Client: The target is a bacterial Death-on-curing family protein, or possibly one domain of it.

Target sequence: MTPLQSFGGQDLYPSLIDKAVRLAFGLIKNHPFIDGNKRIGTHAMLVFLALNGVELSYTDNEMIAIILSVAAGQVDESGLRAWIDEHLL

Starting minibinder: MNLKEFSKKKIKIAILILEEEARFAGDKEAAKLAKKLAKMKKSKKGRKKAAKLLKKYLKKQGKRSGSDYEAEFFEFAIELVGESSEELAEELQ

Computed backbone of the complex, before any changes:
């Protein structure tokens, strides 16, 4: 992992990942009746991470699985954080 | 939220979300739009045209899902990503 950030690297990772997870859950939890919210919220999280230099490795199936797990309430904020940590490049 | 002030940063965020949507859901219209937005001029007139194209796409998506709220949610997601990135930058100063 190389520091590609204007902010100087790994000291920022925990705060960055925490913001990304809160962004996803804020978007997801606001509207339980719209399935697109869960998909778009997860996309927003991944885009935020990419824009801030956090590179992830996952298959389409892994992405689908985490979106569905979050939407079903089977994964909370700490679980999503763990998923990101497991998929860091 | 108002796409009339569709900044260069918001267009970049929108393109990235559209590319993920295209890959994730097989949405060929999202893929086409992402490519079109990426090629458009970044002038104020070009960004205004980009915002109109995005609104047209989102309105079409709302009709498929039966909810115009998905369109507004997509716009809100773009804004939130931008705001969260700015908050992070400020925290590091």
């Amino acid at each position: 992992m190389t520091p590609l950030q204007s902010f100087g690297g790994q000291d920022l990772y925990p705060s960055l990942i925490d913001k990304a997870v809160r962004l996803a859950f804020g978007l997801i939890k606001n509207h339980p009746f719209i399935d697109g919210n869960k998909r778009i919220g997860t996309h927003a999280m991944l885009v935020f991470l990419a824009l801030n230099g956090v590179e992830l490795s996952y298959t389409d199936n892994e992405m689908i699985a985490i979106i569905l797990s979050v939407a079903a309430g089977q994964v909370d904020e700490s679980g999503l954080r763990a998923w990101i940590d497991e998929h860091l490049l | 939220m108002n796409l009339k002030e569709f900044s260069k940063k918001k267009i970049k965020i929108a393109i990235l979300i559209l590319e993920e949507e295209a890959r994730f859901a097989g949405d060929k219209e999202a893929a086409k739009l992402a490519k079109k937005l990426a090629k458009m001029k970044k002038s104020k007139k070009g960004r205004k045209k980009a915002a109109k194209l995005l609104k047209k796409y989102l309105k079409k998506q709302g009709k498929r899902s039966g909810s115009d709220y998905e369109a507004e949610f997509f716009e809100f997601a773009i804004e939130l990503v931008g705001e969260s990135s700015e908050e992070l930058a400020e925290e590091l100063q």

Consultant: All the structures and binding effects here are predictions from computer models, not measurements.

Client: What happens with leucine 92 to lysine? In the binder's fourth helix, that leucine rests against the target's Leu12.

Consultant: The design is predicted to bind worse than the starting one, which remains the incumbent. Lys92 finds no steady partner, and the hydrogen bond from binder Glu20 to target His43 also disappears. A charged side chain is probably a poor substitute in a contact between two leucines.

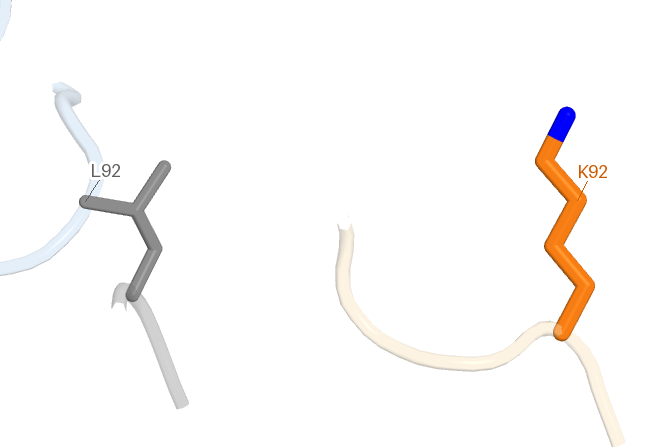
Leucine 92 to lysine, with no target residue near enough to draw; close-ups show the old side chain in gray, the new in orange and target residues in blue. Only one of the repeated predictions is pictured each time, with dashes for its possible hydrogen bonds; the discussion ignores those that don't recur across predictions.

Client: How about isoleucine 13 to methionine? This residue, in the binder's first helix, touches the target's Leu51.

Consultant: Predicted binding is much weaker. The modelled placement on the target is too uncertain to describe new contacts. Both residues are hydrophobic, so shape may be the issue: branched isoleucine could fit against Leu51 in a way that longer, more flexible methionine cannot.

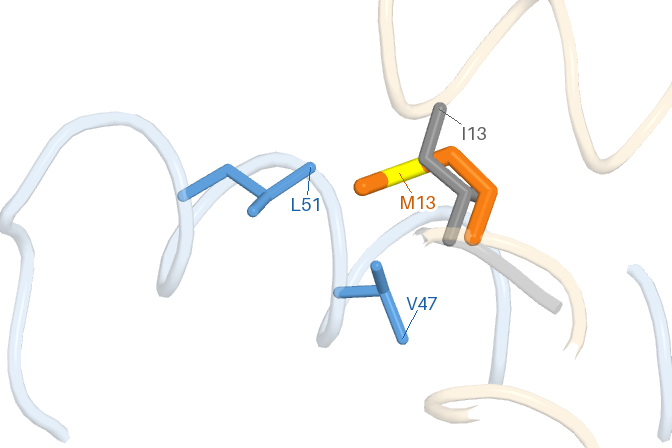
Isoleucine 13 to methionine, beside the target's Val47 and Leu51.

Client: In the fourth helix, the binder's Phe74 lies against target Ile40. What does phenylalanine 74 to glutamine do?

Consultant: It is predicted to destabilize the complex severely, leaving no reliable binding arrangement. The likely cost is trading a broad nonpolar ring for an amide, which needs hydrogen-bond partners that an isoleucine side chain cannot supply.

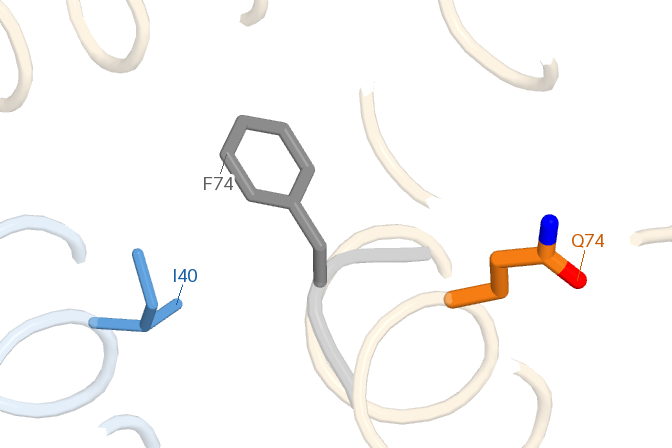
Phenylalanine 74 to glutamine, with the target's Ile40.

Client: The binder's Ala77, on the same helix, only grazes target Leu27, Ile40 and Ala44. What about alanine 77 to leucine?

Consultant: This design is expected to be a far weaker binder, with no dependable position on the target. Light contact does not necessarily mean spare room. The alanine may sit where the two proteins come so close that a leucine would push them apart.

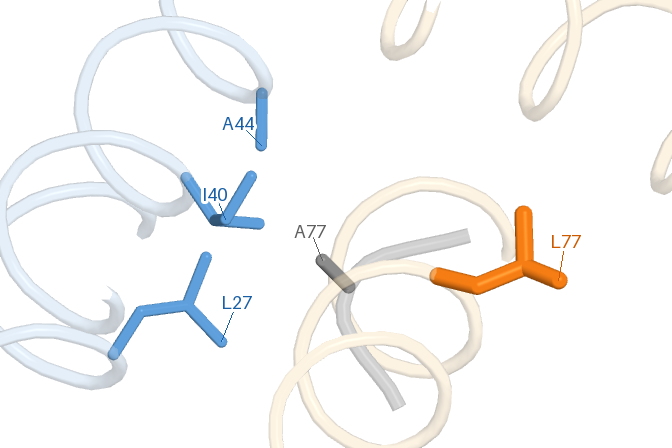
Alanine 77 to leucine, among the target's Leu27, Ile40 and Ala44.

Client: And leucine 16 to valine, where the binder's first helix meets target Val47 and Leu51?

Consultant: That mutation is predicted to be very harmful, and the resulting interface is uncertain. Valine is shorter and may fail to reach across this hydrophobic patch. It also branches close to the backbone, which generally suits a helix less well than leucine does.

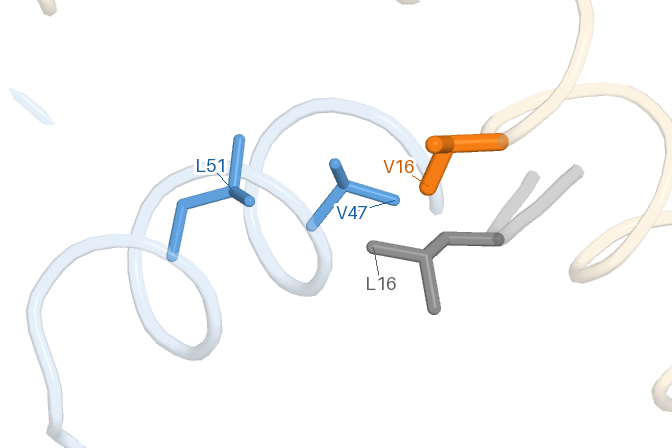
Leucine 16 to valine, near the target's Val47 and Leu51.

Client: Binder Glu21, also in the first helix, forms a salt bridge with target Arg39 and a hydrogen bond with target His43. How does glutamate 21 to arginine fare?

Consultant: It is predicted to bind far worse, and no trustworthy arrangement emerges. Reversing the charge would put one arginine beside another and remove the carboxylate that pairs with His43, a plausible explanation for so large a loss.

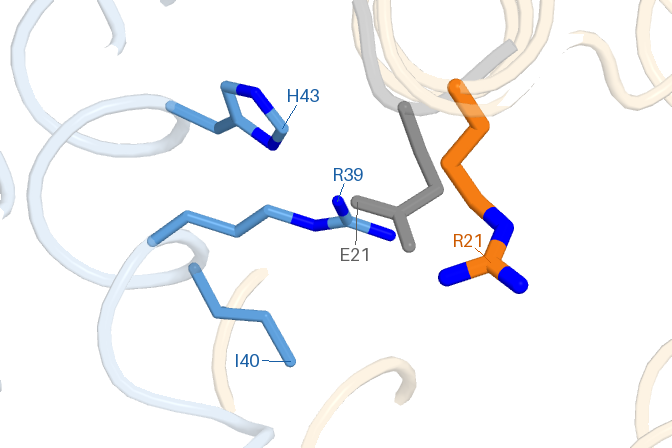
Glutamate 21 to arginine, with the target's Arg39, Ile40 and His43.

Client: Back at the binder phenylalanine that covers target Ile40, what comes of phenylalanine 74 to histidine?

Consultant: Predicted binding is again much weaker, without a clear docking position. Histidine keeps an aromatic ring, but a smaller and more polar one. Taken with the glutamine design, this suggests that the site needs a sizeable hydrophobic surface and that a ring alone is not enough.

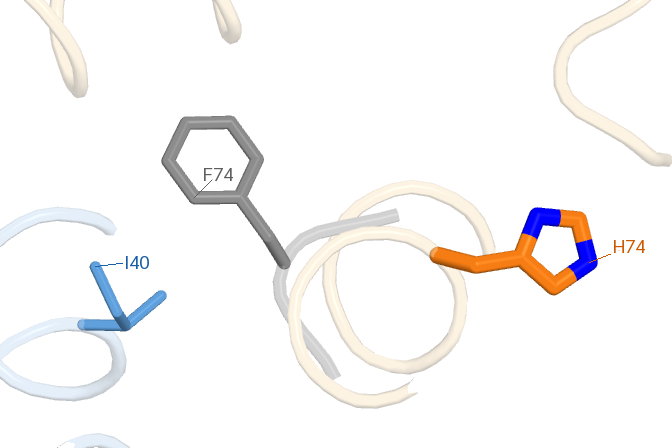
Phenylalanine 74 to histidine, next to the target's Ile40.

Client: Near the end of the fourth helix, binder Glu91 makes a salt bridge with target Lys19. What is the effect of glutamate 91 to alanine?

Consultant: The mutation is predicted to be harmful, and the binder's placement becomes doubtful. Alanine has neither the reach nor the charge to pair with Lys19, so losing that attraction is the simplest explanation.

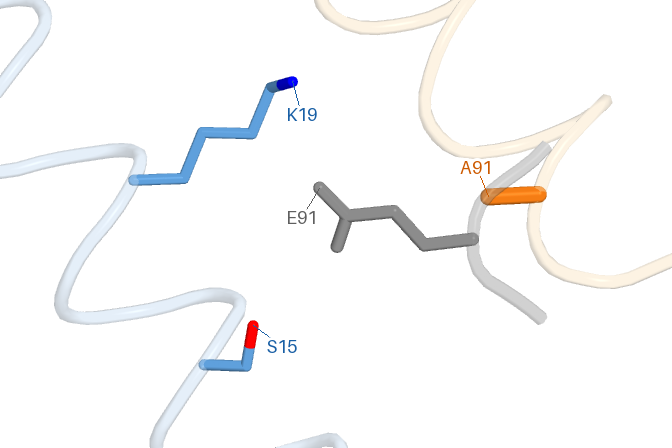
Glutamate 91 to alanine, near the target's Ser15 and Lys19.

Client: What about alanine 77 to tyrosine, at the spot where the binder brushes target Leu27, Ile40 and Ala44?

Consultant: It is predicted to destabilize the complex greatly, and its contacts cannot be read with confidence. Tyrosine and leucine differ in chemistry, but both are much bigger than alanine, which points to crowding as their shared problem.

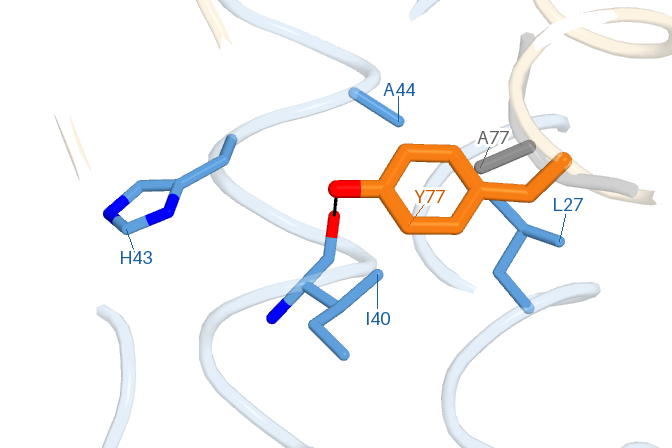
Alanine 77 to tyrosine, with the target's Leu27, Ile40, His43 and Ala44.

Client: And glutamate 91 to isoleucine, replacing that same binder partner of target Lys19?

Consultant: The design is expected to be a weaker binder than the incumbent, again with an uncertain interface. Isoleucine offers more bulk than alanine, yet neither replaces the glutamate. The negative charge is probably what matters here.

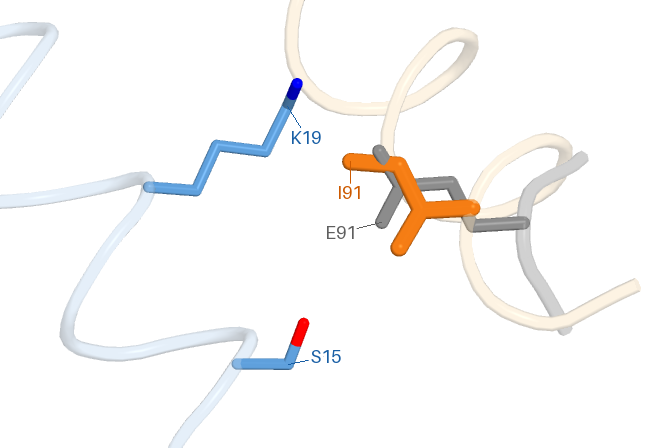
Glutamate 91 to isoleucine, beside the target's Ser15 and Lys19.

Client: Binder Leu80, in the fourth helix, nestles against target Leu23 and Leu27. How does leucine 80 to tyrosine compare?

Consultant: It is predicted to bind much worse and has no convincing fit on the target. A long, rigid ring tipped with a hydroxyl may be hard to accommodate among these leucines. The incumbent is still the starting design.

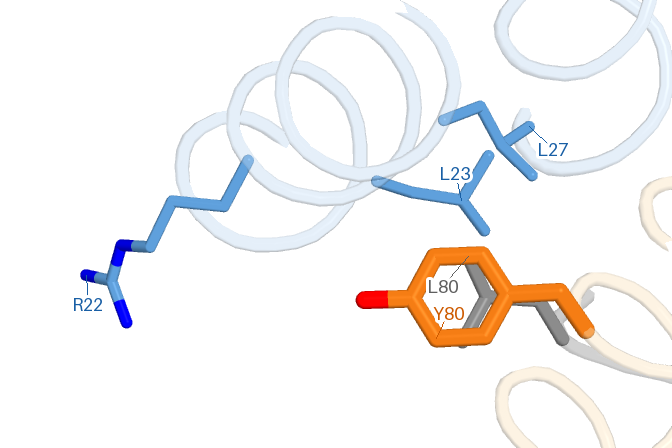
Leucine 80 to tyrosine, with the target's Arg22, Leu23 and Leu27.

Client: Earlier in that helix, binder Tyr69 leans on Ile34 in a target loop. What does tyrosine 69 to arginine do?

Consultant: This mutation is predicted to be helpful, and the design becomes the incumbent. Arg69 keeps the contact with Ile34, and binder Phe73 now touches Ile34 too. Arginine's hydrocarbon stem can lie against a nonpolar residue while its charged tip stays in water. Its flexibility may let Phe73 settle closer to the loop; no new salt bridge from Arg69 appears.

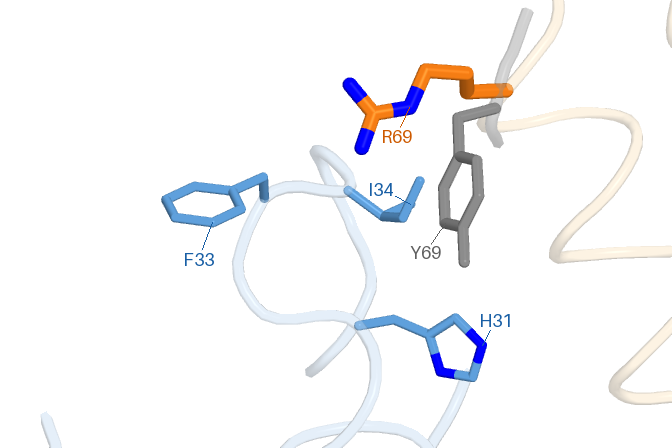
Tyrosine 69 to arginine, near the target's His31, Phe33 and Ile34.

Client: With Arg69 carried forward, what about arginine 23 to tryptophan? In the incumbent, this first-helix arginine touches the target's Asp60.

Consultant: Predicted binding is far weaker, and the arrangement of the complex is unclear. Tryptophan removes a positive charge near an acidic residue and adds a bulky, rigid ring system. Either change could be responsible.

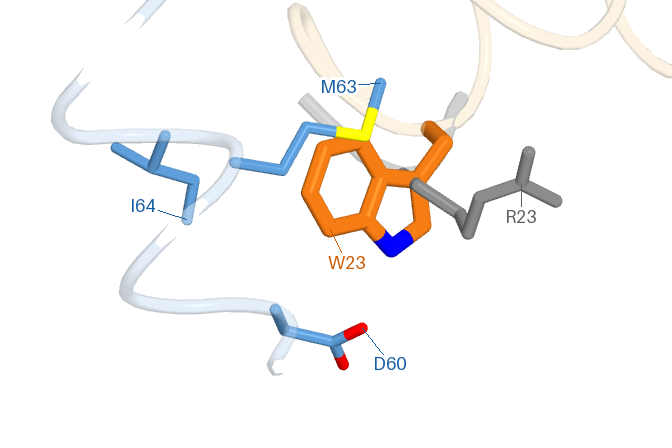
Arginine 23 to tryptophan, with the target's Asp60, Met63 and Ile64.

Client: Binder Glu87, in the fourth helix, also forms a salt bridge with target Lys19. How does glutamate 87 to lysine turn out?

Consultant: It is predicted to be very harmful. Lys87 makes no lasting contact with the target. Binder Glu21 gains some packing against target His43, but that evidently does not compensate. The likely cause is that attraction to Lys19 gives way to repulsion between two lysines.

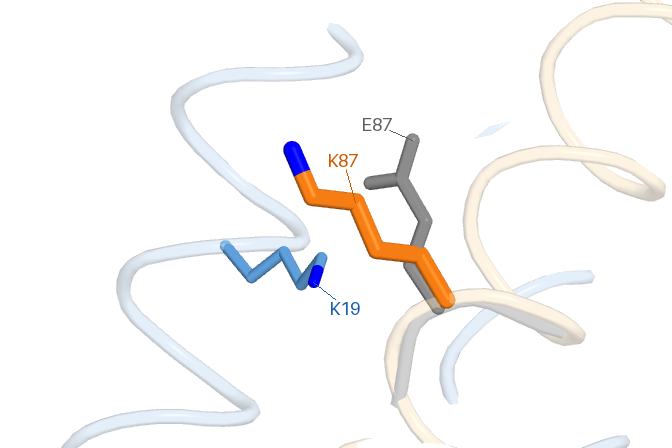
Glutamate 87 to lysine, with the target's Lys19.

Client: In the incumbent, Glu70 reaches from the fourth helix to form a salt bridge with target Arg39. What about glutamate 70 to aspartate?

Consultant: That design is predicted to bind worse. Asp70 loses the salt bridge and only skims target Ile34 and Asp35. The charge is unchanged but the side chain is one carbon shorter, so reach seems to count as well as charge.

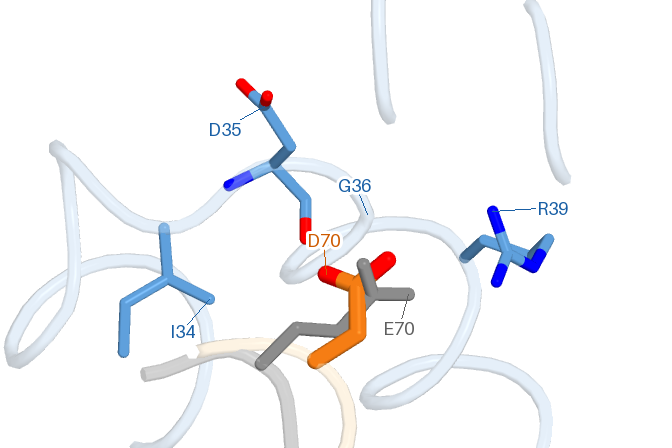
Glutamate 70 to aspartate, near the target's Ile34, Asp35, Gly36 and Arg39.

Client: What happens with isoleucine 17 to phenylalanine? The isoleucine sits in the binder's first helix against target Val47.

Consultant: The mutation is predicted to stabilize the complex, so this design is the new incumbent. Phe17 still touches Val47 and extends to target His43 and Ala44. The larger ring probably fills space along the target helix that isoleucine leaves open, burying more nonpolar surface.

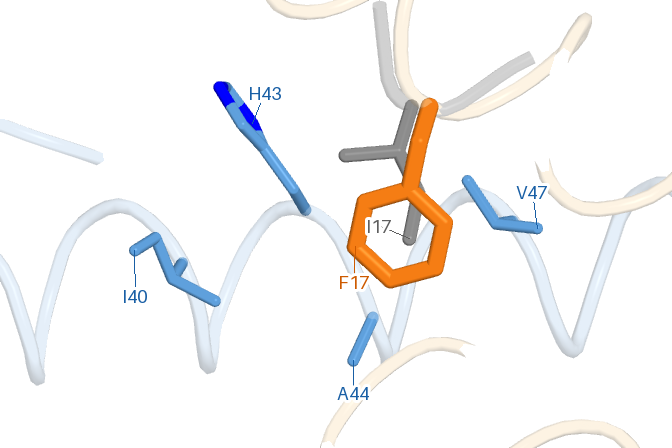
Isoleucine 17 to phenylalanine, with the target's Ile40, His43, Ala44 and Val47.

Client: With Phe17 and Arg69 in place, binder Ala77 rests against target Leu27. How does alanine 77 to leucine fare in this setting?

Consultant: It is expected to be a much weaker binder than the incumbent, once more without a reliable placement. The earlier gains apparently open no room here, which supports the idea that this position needs a small side chain.

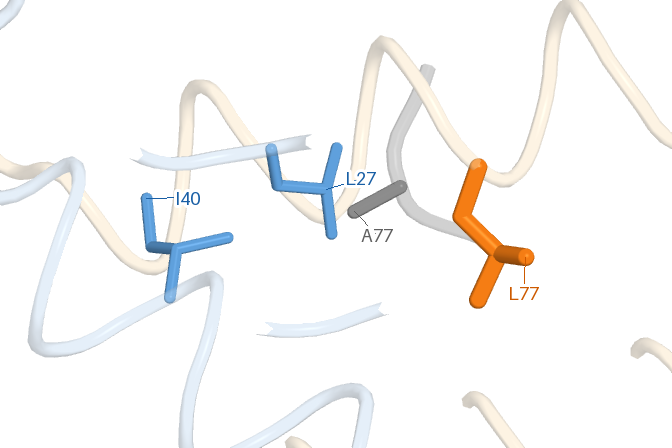
Alanine 77 to leucine, beside the target's Leu27 and Ile40.

Client: And lysine 12 to isoleucine? That lysine, in the binder's first helix, lies against target Leu51.

Consultant: Predicted binding is stronger, and the design takes over as the incumbent. Ile12 itself makes only faint contact with Leu51. Elsewhere, binder Val81 and Ser84 gain contact with target Leu23, and binder Glu91 forms a hydrogen bond with target Ser15, while binder Phe24 loses contact with target Met63, Ile64 and Ile67. The binder may be seated a little differently, but the contacts at position 12 do not explain the gain.

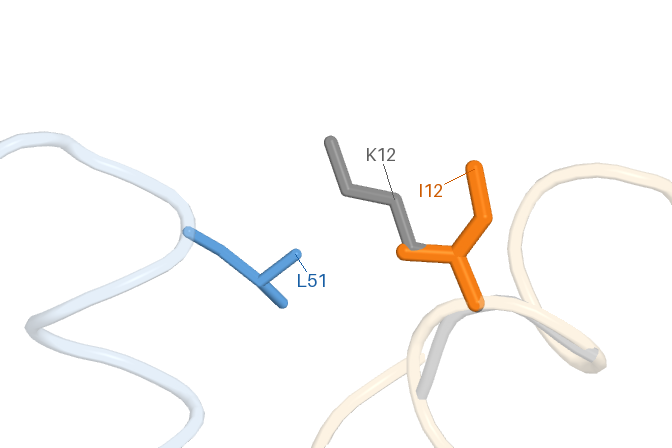
Lysine 12 to isoleucine, with the target's Leu51.

Client: Which design is the best overall?

Consultant: The one combining tyrosine 69 to arginine, isoleucine 17 to phenylalanine and lysine 12 to isoleucine. It is predicted to bind far better than the starting design, and its interface is modelled with confidence.

Final sequence: MNLKEFSKKKIIIAILFLEEEARFAGDKEAAKLAKKLAKMKKSKKGRKKAAKLLKKYLKKQGKRSGSDREAEFFEFAIELVGESSEELAEELQ

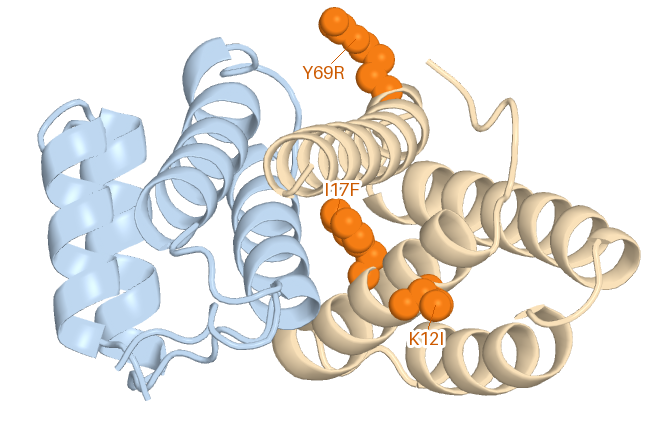
The whole final complex, with the target in pale blue, the binder in pale orange and the side chains that differ from the start as orange spheres.

Client: So what does this target want from a binder?

Consultant: The predictions favor two helices presenting closely fitted hydrophobic side chains. On the binder's first helix, Ile13 and Leu16 cover the target patch formed by Val47 and Leu51, and the larger Phe17 spans target His43, Ala44 and Val47. On the fourth, binder Phe74 meets target Ile40, Leu80 meets target Leu27, and Leu92 meets target Phe7 and Leu12, with a small alanine at binder position 77. Binder Phe73, Phe76, Val81 and Leu88 add packing, although no mutation tests them.

Around this core, the predictions favor glutamates at binder positions 21 and 70 for target Arg39, and at 87 and 91 for target Lys19. They also prefer arginine to tyrosine at binder position 69, arginine to tryptophan at 23 and, for less clear reasons, isoleucine to lysine at 12.

They argue against reversing, removing or shortening those acidic side chains, putting polar residues at binder positions 74 or 92, and adding bulk at 77 or 80. Even mild hydrophobic swaps at 13 and 16 are predicted to be very harmful, so a side chain needs to suit this surface in shape as well as chemistry.